The target is a DRBM domain-containing protein from an unclassified Peniophora: MSSQDPVNLLNDILNKRKSSHLLSWEFQQEGPGHDPVHIAIAKVSGVAVGQGTSKTRKDAKQIAATEAIRVLQASS

The starting antibody Fv, with each chain numbered sequentially: VH: EVQLVESGGGLVKPGGSLRLSCAASGFTLSKYYANWVRQAPGKGLEWVGRILSKSKGGPTDYAAPVKGRFTISRDDSKNTLYLQMNSLKSEDTAVYYCTTTPIEGNSPTQGYYWGQGTLVTVSS VL: QSVLTQPPSVSGAPGQRVTISCTGSSSNIGPGIFVYWYQQLPGTAPKLIIYGNNFRRSGVPDRFSASKSGPSASLAITGLQAEDEADYYCQSDDLSLNGAVVFGTGTKVTVL

The two are predicted to dock like this:
């Protein structure tokens, strides 16, 4: 696996804005215990800017990071 | 079990000051962003301000009507949030709630807590 | 001051469905901006019931659901019950105001 991790890219973008320390993550789990859905929410300064859902927390976090990147780049 | 309890409300004259406290129990406040939200009698909810955790540098943000007059602080060793209100005006009359939102880690159904509110009345 | 617009009231008989709209702008309900819903029973503090646009908080009955489309969000209550009579608020963050928290104007649900 040689592609850039979206979480690392999100941190890089925020580092360039001197804002990486404001990034935080909320994690939730929903659905039945035998088939849970993991939810990740990327927050910057307490503001939710990306969300992902997946069968794993790691994949949910990557999806949330990808959405957060789009939101941050569109709003700049 | 989980509880936020506001205190320090009361009657104060315009131009006066008041300090509200919000004591957290049953959870560790340092793992949460915190907000103050107010509700004038018979009116809707209005955000007052937010404070991030100390691990995020503790920055604060305020609604325009209170910026420069109100200061949010936290004392994580006492598990307590504060709102210092200066230069109070009649339009600041409201029930003041403290609330939390989760920051990090595993909080799958936790972290969106609200207190019962404390009434602040600003009147001549 | 930014605000999310809700109808002042909606009503329904027990067992019916009611919906509450929440309308804003691209800066406070647009893509990537999350909407939350709160229930406030008379004389009590607000309680979060929906987060992340459509996820029910633990303990909230499945007759509550929410969605978001464009600059609008909606809360639906099916199988309306007497205990659902309350004020309901939507909430988001306004990106044009540095993430300031914005509440809706509030909707009173009356059970007939």
């Amino acid at each position: 696996m040689s592609s850039q991790d979206p979480v690392n890219l999100l941190n890089d973008i925020l580092n360039k804005r001197k804002s990486s320390h404001l990034l935080s993550w909320e994690f939730q789990q929903e659905g039945p215990g035998h088939d849970p859905v993991h939810i990740a929410i990327a927050k910057v300064s307490g503001v939710a800017v990306g969300q992902g859902t997946s069968k794993t927390r790691k994949d949910a976090k990557q999806i949330a990071a990808t959405e957060a990147i789009r939101v941050l780049q569109a709003s700049s | 079990e989980v509880q936020l309890v506001e205190s320090g409300g009361g009657l104060v004259k315009p131009g006066g000051s008041l300090r509200l406290s919000c004591a957290a129990s049953g959870f560790t406040l340092s793992k949460y962003y915190a907000n103050w939200v107010r509700q004038a009698p018979g009116k809707g909810l209005e955000w007052v301000g937010r404070i991030l955790s100390k691990s995020k540098g503790g920055p604060t943000d305020y609604a325009a009507p209170v910026k420069g007059r109100f200061t949010i602080s936290r004392d994580d060793s006492k598990n307590t949030l504060y709102l210092q209100m200066n230069s109070l005006k009649s339009e600041d009359t409201a029930v003041y709630y403290c609330t939390t939102t989760p920051i990090e880690g595993n909080s799958p159904t936790q972290g969106y807590y609200w207190g019962q509110g404390t009434l602040v009345t600003v009147s001549s | 001051q930014s605000v999310l617009t809700q109808p002042p009231s909606v009503s329904g008989a027990p067992g019916q469905r009611v919906t509450i709209s929440c309308t804003g702008s691209s800066s406070n309900i647009g893509p990537g901006i999350f909407v939350y819903w709160y229930q406030q029973l008379p004389g009590t503090a607000p309680k979060l019931i929906i987060y992340g646009n459509n996820f029910r908080r633990s303990g909230v009955p499945d007759r509550f659901s929410a969605s978001k489309s464009g600059p609008s969000a909606s809360l639906a209550i099916t199988g309306l019950q007497a205990e659902d009579e309350a004020d309901y608020y939507c909430q988001s963050d306004d990106l044009s105001l540095n993430g300031a928290v914005v509440f809706g104007t509030g909707t009173k649900v009356t059970v007939l």

All structures and effects on binding are computed predictions, untested by experiment.

The first trial pairs a heavy-chain swap with a light-chain swap, H:Y33->W + L:D93->S. H:Y33 hydrogen-bonds to S24 and rests against G46, while L:D93 lies against V47 (target residues carry no prefix). Due to these swaps, the predicted interaction is undermined. The variant has no reliable bound pose, so its contacts cannot show which swap is responsible. The starting design remains the parent sequence, the best so far and the base for the next trial.

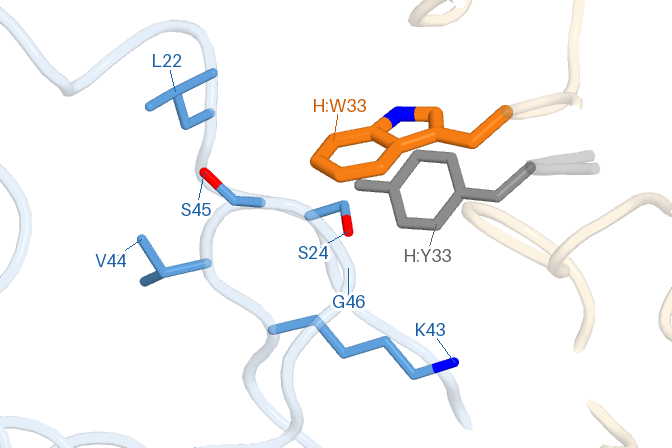
H:Y33->W near target S24 and G46, with the old side chain gray, the new one orange and the target blue. These views use one predicted model apiece and draw its polar contacts as dashes; a bond that most other predictions lack is treated as absent in the text.

Next comes H:S107->L + H:Y112->M, both in CDR-H3. The serine only grazes F27, whereas the tyrosine lies against E26 and hydrogen-bonds to it. When the pair is applied, modeled contact with the target should weaken. No dependable pose emerges, and the swaps are dropped. Methionine has no hydroxyl to offer a glutamate, a plausible cause that this trial alone cannot isolate.

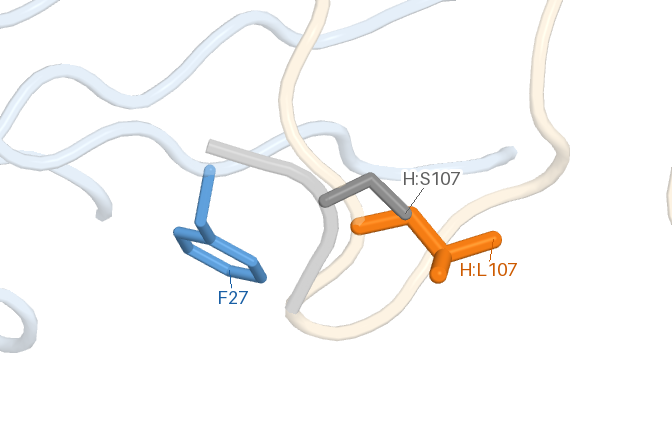
H:S107->L beside target F27.

In CDR-L2, L:F55->V replaces a ring that spans I39, Q51 and T53. Relative to the parent sequence, the swap makes the antibody a better predicted binder, and it is kept. Valine retains only the contact with I39. A compact hydrophobic group may be all that this isoleucine needs, with the ring fitting less comfortably beside polar Q51 and T53.

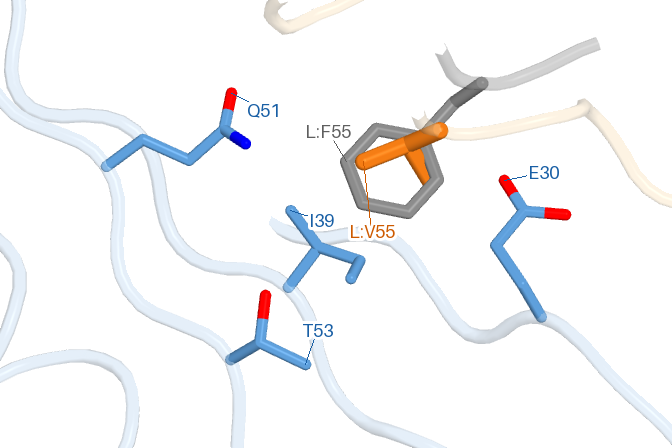
L:F55->V with target I39, Q51 and T53.

H:Y33->W is now tried alone, replacing the CDR-H1 tyrosine that touches G46 and S24 and hydrogen-bonds to the latter. The swap is expected to leave the antibody binding far less tightly, and it is discarded. Again the variant cannot be placed on the target with confidence. Tryptophan is bulkier and lacks the hydroxyl, so aromatic character alone seems insufficient here.

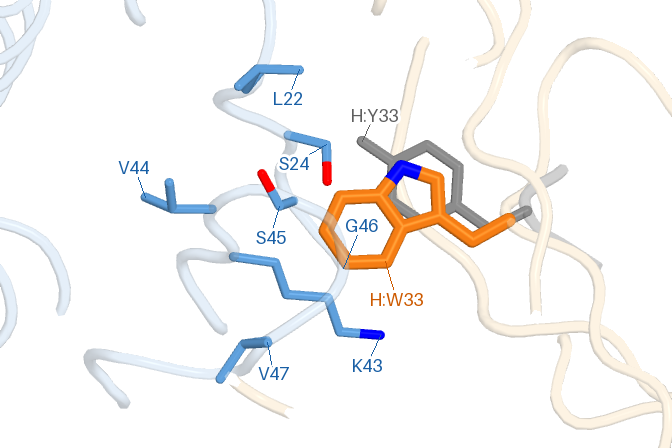
H:Y33->W laid onto the earlier pose, near target S24, S45 and G46.

H:P102->G removes a CDR-H3 proline that sits against E26. Predicted affinity for this variant goes up, and it becomes the parent sequence. Glycine merely brushes E26, Q28 and K43, so direct contacts do not explain the gain. Freed from proline's rigid ring, the loop may settle more easily against the target.

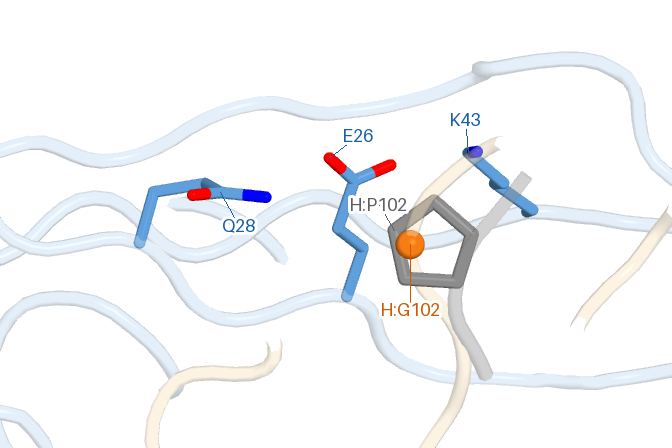
H:P102->G with target E26, Q28 and K43.

The next trial changes CDR-L1 with L:F34->I + L:Y36->W. The phenylalanine covers A48, V49, G50, Q51 and E67, while the tyrosine scarcely reaches A48. The verdict is improved predicted affinity over the parent sequence, and both swaps are carried forward. L:I34 keeps A48, G50 and Q51, and L:W36 packs against A48. Elsewhere, H:E104 meets S24 and L:D93 hydrogen-bonds to the A48 backbone, while L:Y51 leaves I41 and L:G52 loses its backbone bond to Q51. Redistributing hydrophobic bulk may suit this target strand, though neither swap can claim the credit alone.

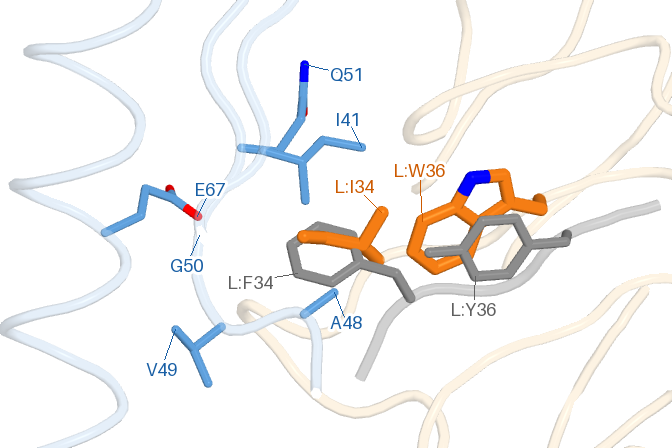
L:F34->I + L:Y36->W near target I41, A48, G50 and Q51.

H:P59->G alters a CDR-H2 proline with no lasting target contact. After this swap, the predicted interaction is essentially undisturbed, and the parent sequence stands. Glycine also stays clear of the target, which probably explains the tolerance, although H:K56 loses its hydrogen bond to the H21 backbone.

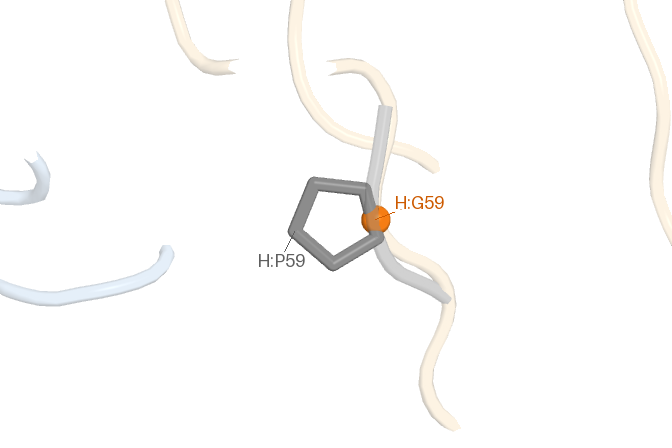
H:P59->G, with no target residue close enough to draw.

H:L52->Q + H:E104->G replaces a CDR-H2 leucine resting on S45 and a CDR-H3 glutamate resting on S24. When both are applied, modeled binding should weaken sharply, so neither is kept. H:Q52 has no stable contact, and H:P108 parts from Q28. H:G104 forms a backbone-to-backbone hydrogen bond with W25, and L:L95 reaches V47. The lost packing may outweigh these gains, but the two swaps cannot be separated.

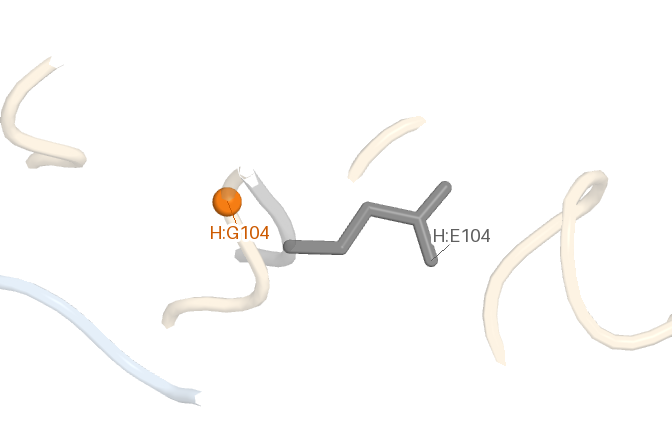
H:E104->G, with the old binder laid onto the new pose and no target residue in range.

In CDR-L3, L:D93->N changes an aspartate that touches V47 and hydrogen-bonds to the A48 backbone. Relative to the parent sequence, the variant is predicted to be a roughly equivalent binder, so aspartate stays. Asparagine holds V47 without the hydrogen bond, and H:P108 loses touch with Q29. Neither the charge nor that bond appears essential.

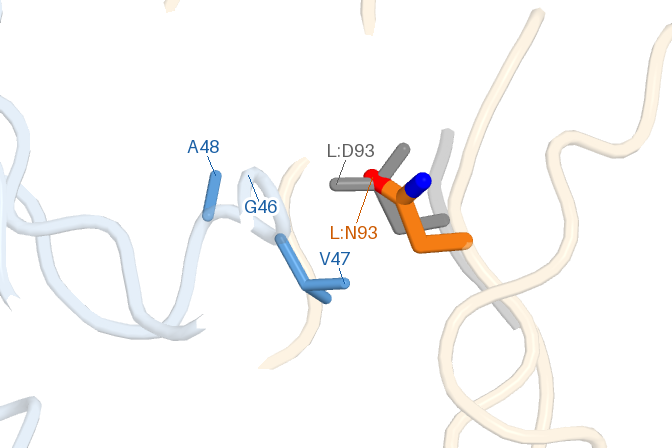
L:D93->N with target G46, V47 and A48.

H:K56->W replaces a CDR-H2 lysine that hydrogen-bonds to the backbones of H21 and L23 and lies along S24. By prediction, this leaves the antibody binding much less tightly, and the swap is rejected. No trustworthy pose is found. Lysine's slender chain and charged tip suit exposed carbonyls near the end of a helix, an arrangement that a rigid indole probably cannot reproduce.

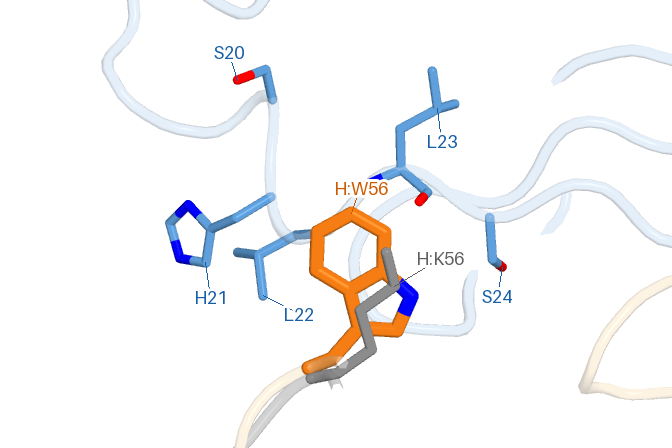
H:K56->W laid onto the earlier pose, near target H21, L23 and S24.

L:R56->N shortens a CDR-L2 arginine that only skims E30. Predicted affinity stays about the same, and the parent sequence is unchanged. Asparagine skims E30 too. L:G52 regains its bond to Q51, while H:N106 loses a backbone bond to R57 and H:P108 leaves Q28. Despite their opposite charges, the arginine and E30 seem to gain little from each other.

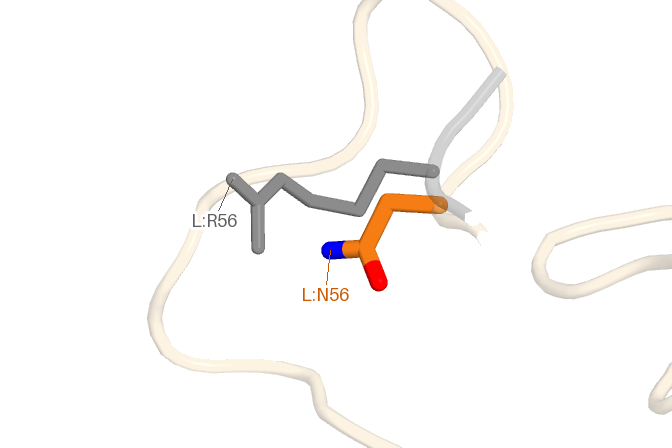
L:R56->N, with no target residue near enough to show.

H:L52->S + L:I34->S puts serines in place of the leucine on S45 and the isoleucine on A48, G50 and Q51. The verdict is greatly diminished predicted affinity versus the parent sequence, which is retained. H:S52 makes no persistent contact, and L:S34 hardly reaches A48 and Q51. H:Y33 also loses its hydrogen bond to S24, though L:G52 bonds to Q51. Serine is probably too small and polar to replace the packing at one or both sites.

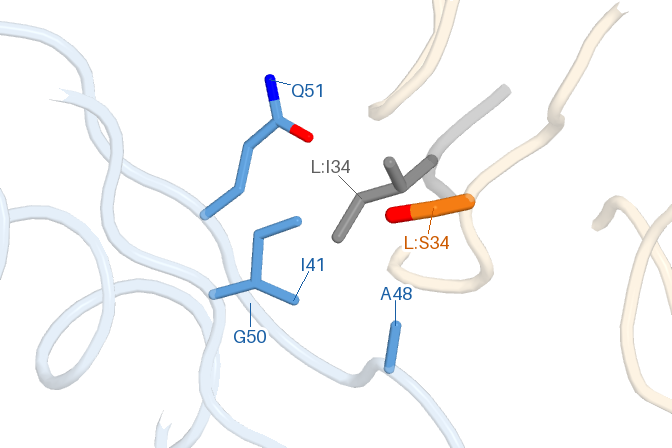
L:I34->S with target I41, A48, G50 and Q51.

H:S107->L returns by itself, at a serine now lightly touching F27 and R57. With this swap, the predicted interaction is about as strong as before, and serine is retained. Leucine finds no steady partner, and the contacts of H:E104 with S24 and H:P108 with Q28 lapse. This tolerance points to H:Y112->M as the likelier problem in the second trial, although the parent sequence has changed since then.

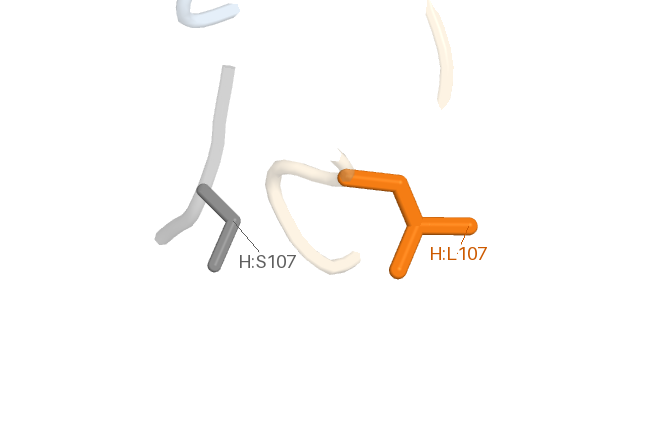
H:S107->L, with the old binder laid onto the new pose and no target residue in range.

H:L52->Y + H:G102->P enlarges the leucine on S45 and restores proline where glycine brushes E26 and Q28. When these are applied, computed binding should weaken greatly, and the pair is set aside. Yet H:Y52 touches S45 and hydrogen-bonds to its backbone, while H:P102 meets E26 and makes a backbone bond to K43. Elsewhere, L:G52 bonds to Q51, but H:E104 loses S24 and H:N106 loses R57. Given the earlier benefit of glycine, a stiffened CDR-H3 is a reasonable suspect, though tyrosine may contribute. New local bonds do not guarantee a better interface.

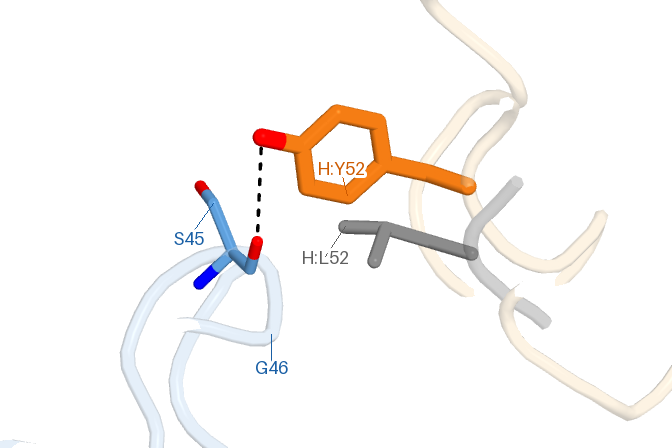
H:L52->Y beside target S45 and G46.

H:I103->D + L:P31->I changes a CDR-H3 isoleucine that grazes W25 and E26 and a CDR-L1 proline with no regular target contact. Relative to the parent sequence, the pair makes a better predicted binder, and both swaps are adopted. H:D103 remains marginal, whereas L:I31 packs against A74 and S75 on a target helix. L:I33 gains V47, L:Y51 regains I41, and L:I34 trades its Q51 contact for a backbone-to-backbone hydrogen bond with A48. The contacts suggest a better-seated CDR-L1, but neither swap is tested alone.

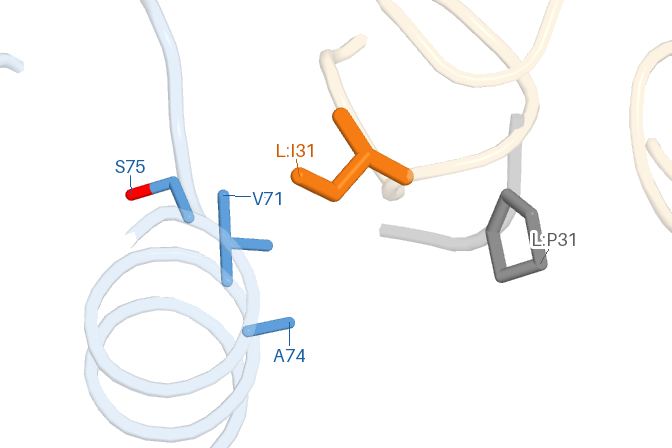
L:P31->I near target V71, A74 and S75, with the old binder laid onto the new pose.

L:D93->W puts a large ring in place of the aspartate that touches V47 and bonds to the A48 backbone. It is expected to leave the antibody binding about as tightly, so it is not adopted. Tryptophan covers V47 and A48 and hydrogen-bonds to the G46 backbone, while H:R50 bonds to the S45 backbone. As with asparagine, the site seems to accept different contacts at little net cost.

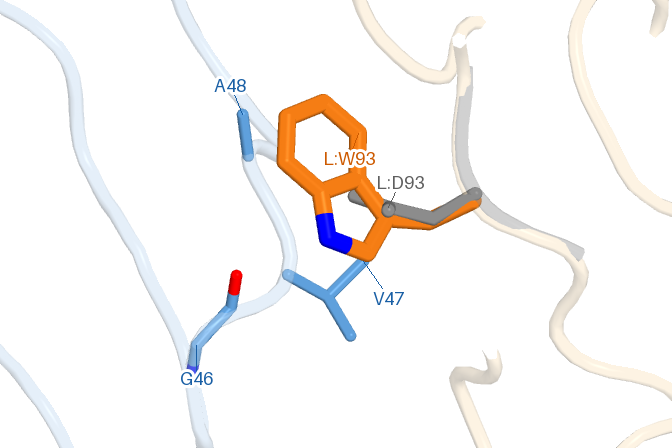
L:D93->W with target G46, V47 and A48.

The best design overall carries H:P102->G + H:I103->D + L:P31->I + L:F34->I + L:Y36->W + L:F55->V. It is predicted to bind far better than the start, with a confidently modeled interface.

Its sequence is: VH: EVQLVESGGGLVKPGGSLRLSCAASGFTLSKYYANWVRQAPGKGLEWVGRILSKSKGGPTDYAAPVKGRFTISRDDSKNTLYLQMNSLKSEDTAVYYCTTTGDEGNSPTQGYYWGQGTLVTVSS VL: QSVLTQPPSVSGAPGQRVTISCTGSSSNIGIGIIVWWYQQLPGTAPKLIIYGNNVRRSGVPDRFSASKSGPSASLAITGLQAEDEADYYCQSDDLSLNGAVVFGTGTKVTVL

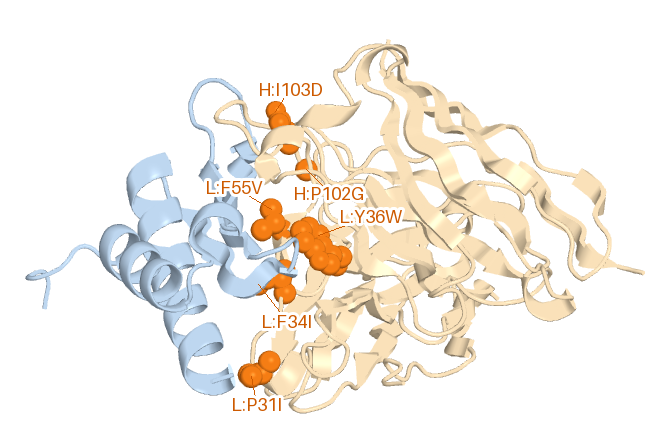
The whole final complex, with the target pale blue, the binder pale orange and the changed side chains as orange spheres.

Against this target, the predictions favor a heavy chain that supplies hydrogen bonds: tyrosine at H:33 for S24, lysine at H:56 for the H21 and L23 backbones and, less certainly, tyrosine at H:112 for E26. They favor glycine at H:102, in a loop whose backbone bonds to Q28 and R57. Leucine at H:52 looks worth keeping against S45, although its replacements appear only in paired swaps.

On the light chain, they favor hydrophobic side chains sized to their sites: valine at L:55 on I39, isoleucine at L:34 on A48 and G50 together with tryptophan at L:36, finally on I41, and isoleucine at L:31 on A74 and S75, tested only alongside aspartate at H:103. Positions H:59, H:107, L:56 and L:93 tolerate the single swaps tried but gain nothing. The predictions argue against tryptophan at H:33 or H:56, proline at H:102, and shrinking H:52 and L:34 together to serine.